Reshaping a nanobody against a TusA family sulfurtransferase

The surface this nanobody covers is mostly helical, mixing exposed nonpolar side chains with acidic and polar ones, and is flanked by a loop and a small stretch of sheet. It belongs to a TusA family sulfurtransferase from Emcibacteraceae. All structures and binding effects here are computed predictions and may be mistaken.

The target sequence is MSEEKRKIRELDVSGHKCPIPVLRLRKMLEISAPSSYIRVRATDEMTLLDIPHFCHQAGHALEQQTEESGFYIYLVRKSAKQNKSG

The starting nanobody is QVQLQESGGGLVQAGGSLRLSCAASGSTSSIRVTGWYRQAPGKQRELLASILRSGSTYYADSVKDRFTISRDNAKNTVYLQINSLKPEDTAVYYCNSVASSSSGRAGSYWGQGTQVTVSS

A model of the two together, with the target as the first chain:
């Protein structure tokens, strides 16, 4: 195994409808380290609107967005410029 | 390729109503979902309501009881009925559609926006 693999958390929100997929993504990002990755798997077509909107609004990067076999897959990278906590 | 044109904004007294229109042209059969947003000066753009091609709808809690999204497929137009308007509803209202592309990646298309101003 290469040492250069990205640390990607998986978030499966299949079967859930708006707004649940975005809310769960938000919650997971809140506890994630800056610059870390989450791969989201969803079945709700509304996520085509609200996941990119949430990422833009929150300052997170949507690095990949694909559709596979009835699933919507989003690779989200948490902003490196997180809070100013001491 | 999809082009969107909003209309129906204007100046209205508090308590009044407007019907906003989002007319689509181009590859309209490829549209999968259309959403209505608003942005007040100095604020982030906020999703208000959306409608899938299937007719399923979503509403933000902040507008759930006052706003209604609907679609007329014959006119390729999505509407947002905005009732019981308050001064805090003053904003530019935008529509956005996500459509399939020939490359397989969904494309996102925005209109230019329509101003809604609610006076007390």
């Amino acid at each position: 195994m290469s040492e250069e693999k990205r640390k990607i958390r998986e978030l499966d929100v299949s079967g859930h409808k708006c707004p649940i997929p975005v809310l769960r993504l938000r919650k997971m990002l809140e506890i994630s380290a800056p610059s870390s990755y989450i791969r989201v798997r969803a079945t709700d077509e509304m996520t085509l609107l609200d996941i990119p909107h949430f990422c833009h609004q929150a300052g997170h990067a949507l690095e990949q967005q694909t559709e596979e076999s009835g699933f919507y897959i989003y690779l989200v990278r948490k902003s490196a410029k997180q809070n100013k906590s001491g | 390729q999809v082009q969107l044109q909003e209309s129906g904004g204007g100046l209205v007294q508090a308590g009044g109503s407007l019907r906003l229109s989002c007319a689509a042209s181009g590859s309209t059969s490829s549209i999968r979902v259309t959403g209505w947003y608003r942005q007040a000066p100095g604020k982030q753009r906020e999703l208000l309501a959306s409608i899938l091609r299937s007719g399923s709808t979503y509403y933000a809690d902040s507008v759930k009881d006052r706003f209604t999204i609907s679609r007329d497929n014959a006119k390729n137009t999505v509407y947002l009925q905005i009732n019981s308007l308050k001064p805090e509803d003053t904003a530019v209202y935008y529509c956005n559609s996500v459509a399939s592309s020939s490359s397989g990646r969904a494309g996102s298309y925005w209109g230019q926006g329509t101003q809604v101003t609610v006076s007390s």

Numbering runs sequentially along each chain rather than following an antibody scheme. Every substitution is in the binder, and each variant is compared with the parent sequence, the best design so far.

The first variant has aspartate in place of Tyr58, a CDR2 residue lying against target Cys18, Pro19 and Met46, and leucine in place of Ser101, which has no lasting contact. Set against the parent, its predicted binding is far superior, and it becomes the parent sequence. Asp58 keeps only target Met46, and Leu101 makes no stable contact. Among other shifts, binder Gly104 gains a main-chain hydrogen bond to target Glu67. A better-seated CDR3 may be responsible, but neither substitution can be credited alone.

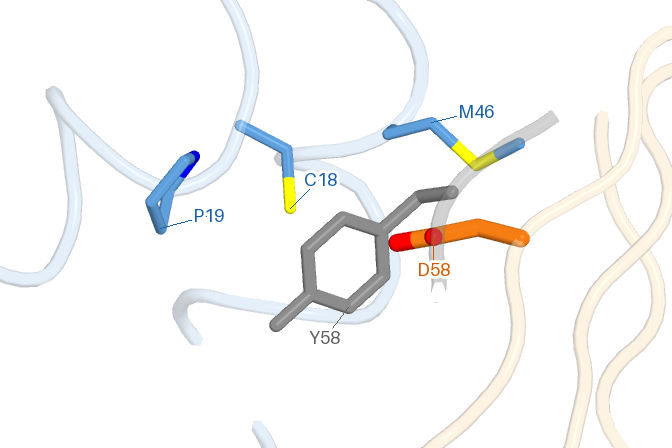
Aspartate in place of Tyr58 near target Cys18, Pro19 and Met46, with the old side chain gray, the new one orange and target residues blue. The close-ups each come from a single predicted structure, whose polar contacts are dashed; some don't hold up in repeat predictions, and the text doesn't count them.

Tyrosine in place of Thr34 and phenylalanine in place of Thr57 alter residues that graze target Leu49 and Met46, respectively, while asparagine replaces Gly104, the partner of target Glu67. The predicted outcome is a large loss of binding. The rings add no packing and Asn104 keeps the bond, but binder Ala106 loses its main-chain bond to target Gln65, and Asp58 leaves target Met46. The extra bulk may disturb the loops.

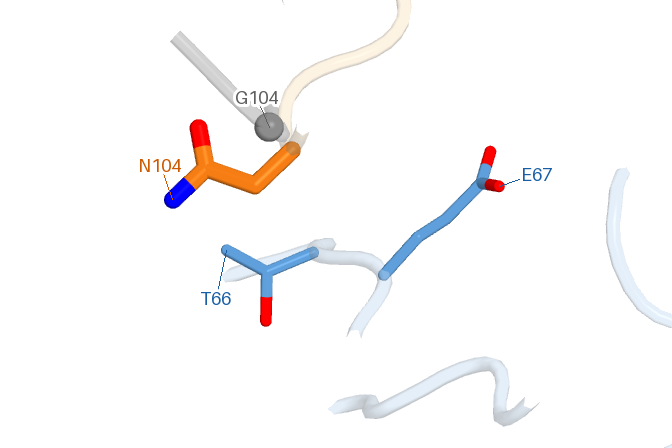
Asparagine in place of Gly104, with target Thr66 and Glu67.

Methionine in place of Arg32 changes a CDR1 residue that forms salt bridges with target Glu45 and Glu67, hydrogen-bonds to Tyr72 and rests on Leu48. Predicted binding goes down sharply, and no reliable complex emerges. Methionine is long and flexible but uncharged, so the likely cause is that two target carboxylates lose their positive partner.

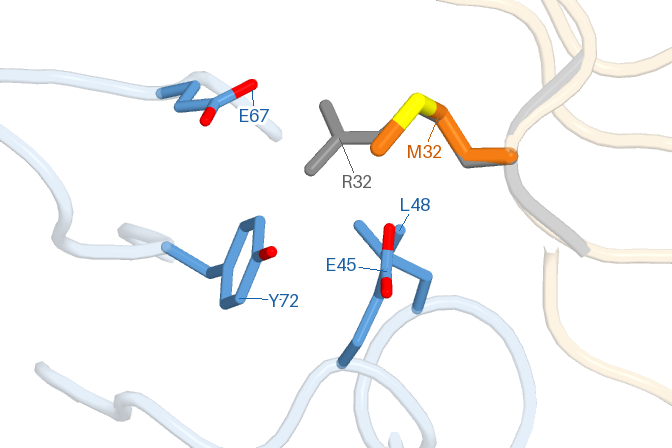
Methionine in place of Arg32, overlaid on the parent pose, with target Glu45, Leu48, Glu67 and Tyr72.

Within CDR3, alanine goes in place of Val98, which sits on target Leu48, arginine in place of Ser100, which brushes target Glu67, and leucine in place of Gly104, bonded to that same glutamate. This variant is probably far looser than the parent and cannot be placed with confidence. Lost nonpolar packing at 98 and crowding in the loop are both plausible causes.

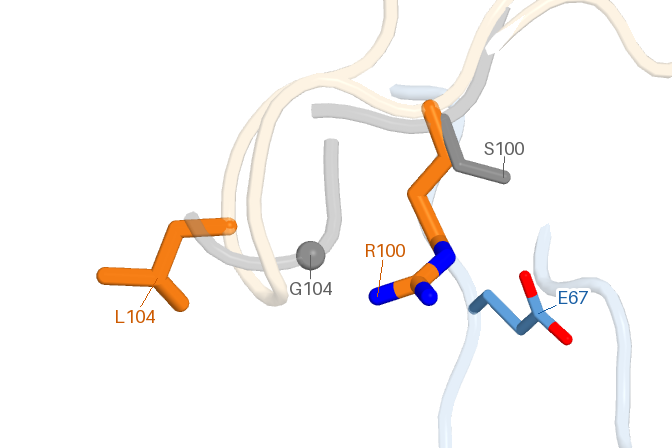
Leucine in place of Gly104 and arginine in place of Ser100, overlaid on the parent pose near target Glu67.

Leucine in place of Ala106 enlarges a CDR3 residue that touches target Gln65 and bonds to its main chain. In silico, this should raise affinity, and the variant becomes the parent. Leu106 keeps the bond and reaches target Thr66 and Glu67 as well, while binder Ser50 settles against target Met46. The larger side chain probably covers strand surface that alanine leaves bare.

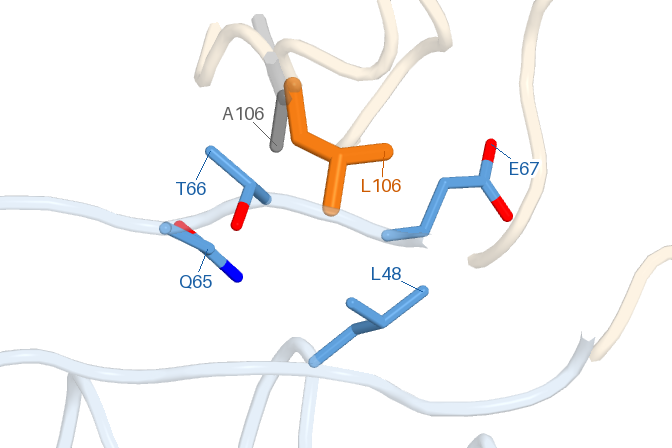
Leucine in place of Ala106, with target Leu48, Gln65, Thr66 and Glu67.

Next door, leucine in place of Arg105 removes a charge that only skims target Gln65 and Thr66. The modelled grip neither tightens nor loosens, and the parent stays. Leucine is just as peripheral, suggesting that this side chain contributes little.

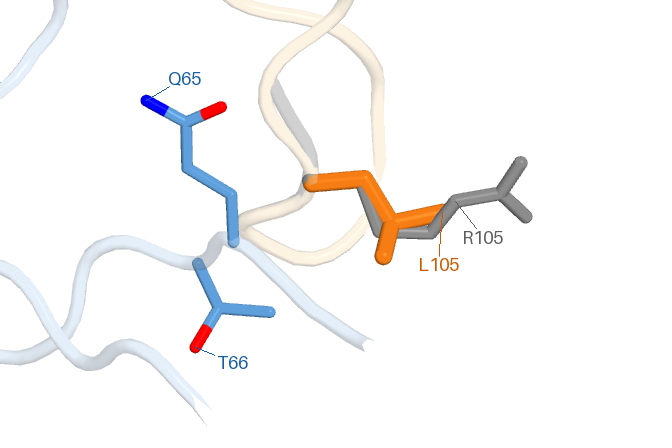
Leucine in place of Arg105, with target Gln65 and Thr66.

Another variant has glutamate in place of Leu52, which lies on target Glu45 and Met46, tyrosine in place of Val98, over target Leu48, and threonine in place of Gly104, beside target Glu67. Its predicted binding is far inferior to the parent's, with no dependable pose. Glu52 would put like charges together, and the other two could crowd the interface, but their effects cannot be separated.

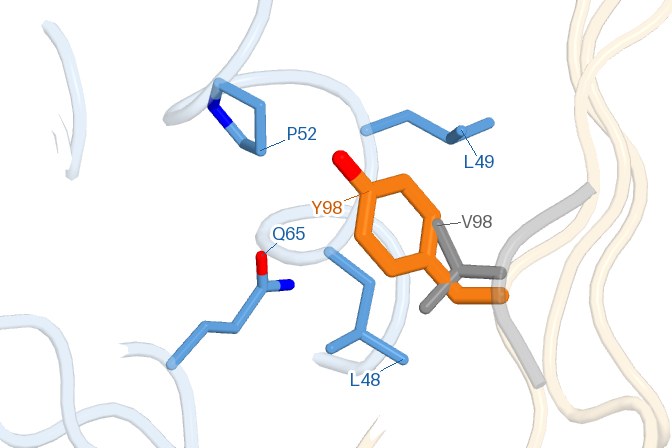
Tyrosine in place of Val98, with target Leu48, Leu49, Pro52 and Gln65.

Glycine in place of Ser56 trims a CDR2 residue at the fringe of target Met46. The computed outcome is no real change in binding, so the parent is kept. Glycine remains marginal, and the hydroxyl appears dispensable.

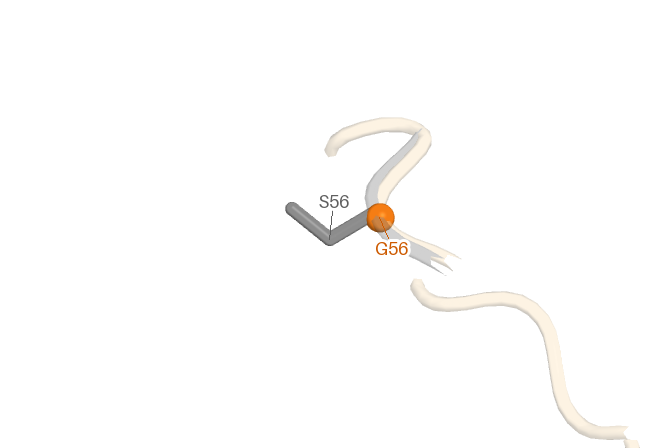
Glycine in place of Ser56, with no target residue near enough to draw.

Lysine now goes in place of Asp58, on target Met46, leucine in place of Arg105, near target Gln65 and Thr66, and phenylalanine in place of Leu106, along target Gln65 to Glu67. Predicted binding goes up, and all three pass into the new parent. Lys58 adds contact with target Cys18 and a salt bridge to Asp50, while Leu105 stays peripheral. Phe106 gives up the main-chain bond but also reaches target Leu48 and Tyr72. A ring spanning helix and sheet is a plausible source of the gain, though it is not tested alone.

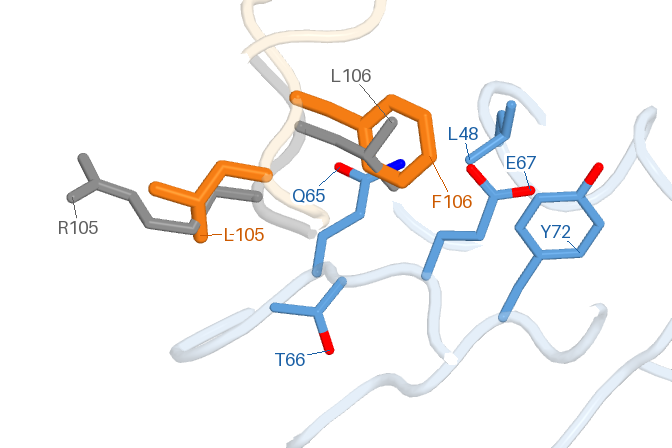
Phenylalanine in place of Leu106 and leucine in place of Arg105, with target Leu48, Gln65, Thr66, Glu67 and Tyr72.

Serine in place of Thr57 removes a methyl group from a residue that scarcely meets target Met46. The prediction is that this variant is probably indistinguishable from the parent, which stays. The contact remains faint, so the methyl presumably does little.

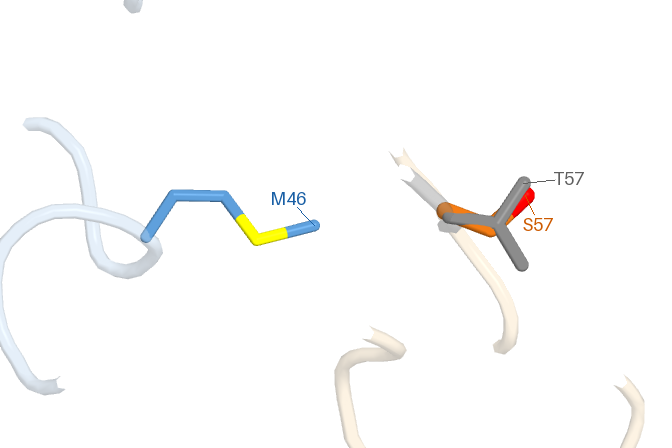
Serine in place of Thr57, near target Met46.

Asparagine in place of Arg32, the partner of target Glu45, Glu67 and Tyr72, comes with threonine in place of Ser50, on target Met46, and tyrosine in place of Gly104, bonded to target Glu67. In silico, these should lower affinity greatly. Thr50 adds target Leu49 and Tyr104 keeps the bond, but Asn32 touches only target Leu48. The missing salt bridges are the likeliest cause, in keeping with the methionine result.

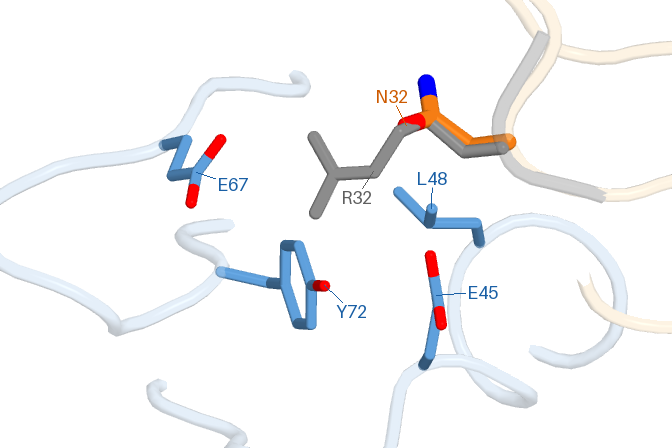
Asparagine in place of Arg32, with target Glu45, Leu48, Glu67 and Tyr72.

Glutamate in place of Lys58 reverses the charge paired with target Asp50. It comes with glycine in place of both Ser56, at the edge of target Met46, and Ser103, which has no regular contact. The predicted grip is essentially unchanged, and the parent stands. The glycines add nothing, and Glu58 still lies on target Cys18 and Met46 despite nearby Asp44 and Asp50. Charge at 58 seems to matter little, perhaps because water screens it.

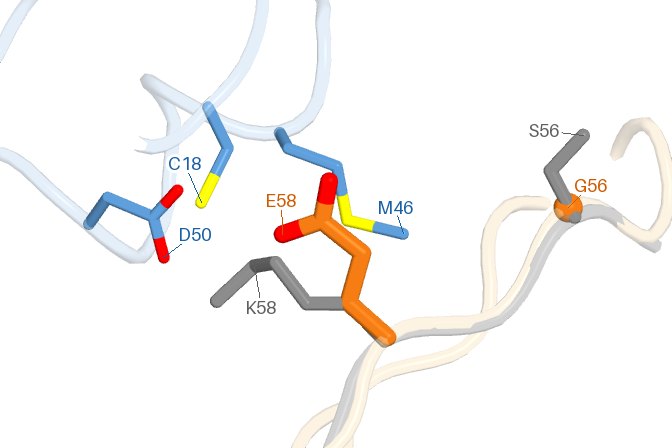
Glutamate in place of Lys58 and glycine in place of Ser56, with target Cys18, Met46 and Asp50.

Serine in place of Lys58 shortens the residue touching target Cys18, Met46 and Asp50, while arginine replaces the unengaged Ser103. Computed binding is indistinguishable from that of the parent, which is retained. Ser58 keeps only target Met46, and Arg103 finds no steady partner. The salt bridge again looks expendable, which points toward Phe106 as the source of the earlier gain.

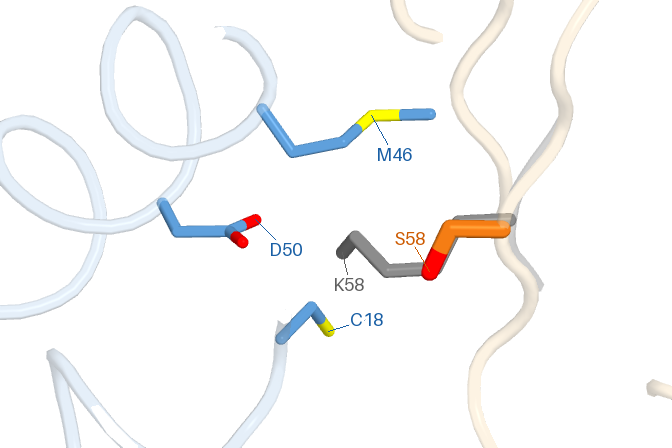
Serine in place of Lys58, with target Cys18, Met46 and Asp50.

Serine in place of Gly35 and alanine in place of Asn96 alter two residues in faint contact with target Leu49, and serine also replaces Gly104, bonded to target Glu67. The predicted outcome is a heavy loss of binding. Both faint contacts and the bond disappear as the nanobody shifts. Binder Tyr37 leaves target His53 and Gln44 loses its bond to target Gln57, and new bonds to target His53 and His56 apparently fail to compensate.

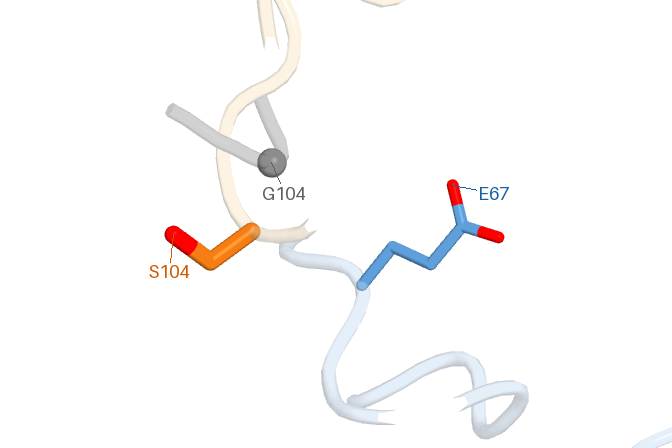
Serine in place of Gly104, near target Glu67.

With asparagine in place of Thr57, on the margin of target Met46, predicted binding stays put, as does the parent. The amide gains no contact, suggesting that small polar residues are interchangeable here.

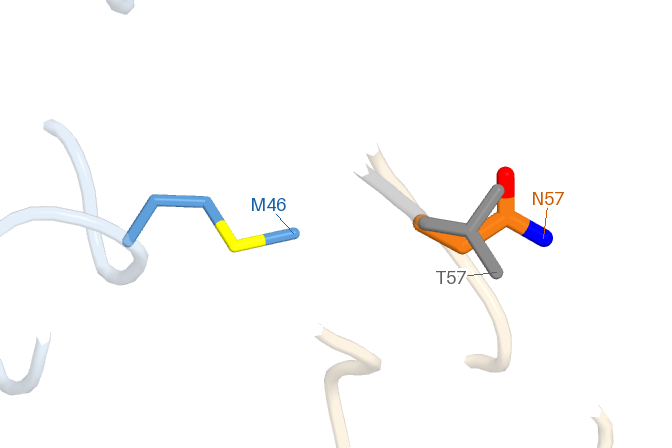
Asparagine in place of Thr57, near target Met46.

Methionine in place of Leu52, on target Glu45 and Met46, is paired with asparagine in place of Val98, on target Leu48. The model makes this variant probably much looser than the parent. Met52 keeps both contacts, whereas Asn98 trades packing for a hydrogen bond to the main chain of target Leu48. Binder Arg32 and Ser50 also lose packing. A polar amide is probably a poor replacement for valine against a leucine, though Met52 may share the blame.

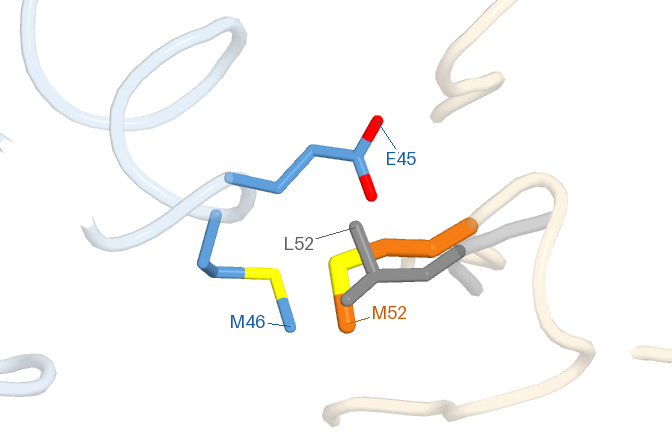
Methionine in place of Leu52, with target Glu45 and Met46.

Glycine in place of Ser56, still at the fringe of target Met46, is tried on the current parent. In silico, it should not alter affinity, and it is not adopted. Gly56 stays marginal, and binder Arg32 loses its packing on target Glu45 at no evident cost.

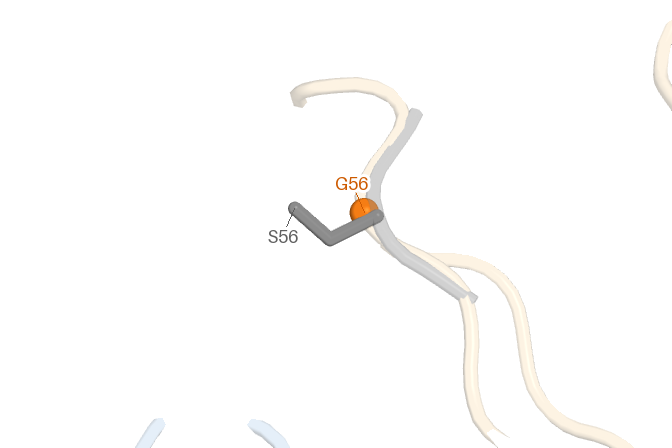
Glycine in place of Ser56, with no target residue within drawing range.

Valine in place of Thr34 exchanges a hydroxyl for a methyl in a residue that grazes target Leu49. The modelled grip neither tightens nor loosens, leaving the parent in place. Val34 hardly reaches the target either, which probably explains the tolerance, and binder Arg32 again loses packing on target Glu45.

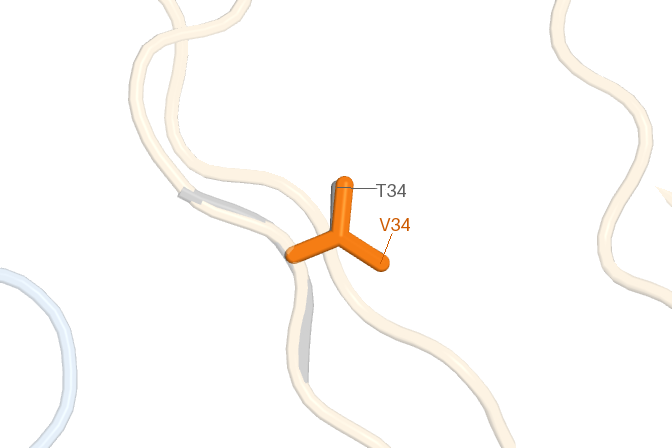
Valine in place of Thr34, with no target residue close enough to show.

Threonine goes in place of Val33, on target Leu48 and Leu49, phenylalanine in place of Leu52, on target Glu45 and Met46, and isoleucine in place of Phe106, which spans helix and sheet. Predicted binding is far inferior to the parent's. Thr33 and Phe52 keep their neighbors. Ile106 restores the main-chain bond to target Gln65 but misses Leu48 and Tyr72, and binder Arg32 loses its salt bridge to target Glu45. Those losses may explain the result, as may a hydroxyl placed against the target's leucines.

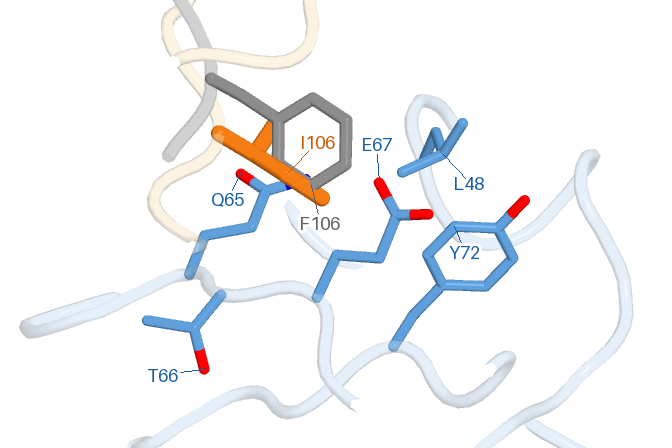
Isoleucine in place of Phe106, with target Leu48, Gln65, Thr66, Glu67 and Tyr72.

The best design overall is thus the standing parent, with Lys58, Leu101, Leu105 and Phe106. It is predicted to bind far better than the starting nanobody, through a confidently modelled interface.

Its sequence is QVQLQESGGGLVQAGGSLRLSCAASGSTSSIRVTGWYRQAPGKQRELLASILRSGSTKYADSVKDRFTISRDNAKNTVYLQINSLKPEDTAVYYCNSVASLSSGLFGSYWGQGTQVTVSS

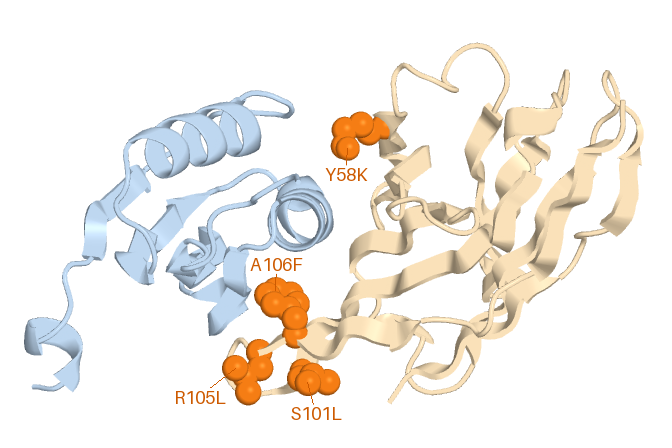
The final complex, with the target pale blue, the binder pale orange and side chains that differ from the start as orange spheres.

Against this target, the predictions most clearly favor arginine at binder position 32, joining target Glu45, Glu67 and Tyr72, and a large nonpolar side chain at 106, with phenylalanine reaching the most surface. They also favor keeping aliphatic Val33, Leu52 and Val98 over target Met46, Leu48 and Leu49, and glycine at 104 beside target Glu67, although these four are changed only in combinations. Binder framework residues Tyr37, Gln44, Arg45 and Leu47 hold target His53 and Gln57 and remain untested. Binder positions 56, 58, 103 and 105 appear tolerant, as do 34 and 57 for modest changes. The predictions argue against neutralizing position 32 and, more tentatively, against polar groups on the nonpolar patch, extra bulk at 52 or 98, and any side chain at 104.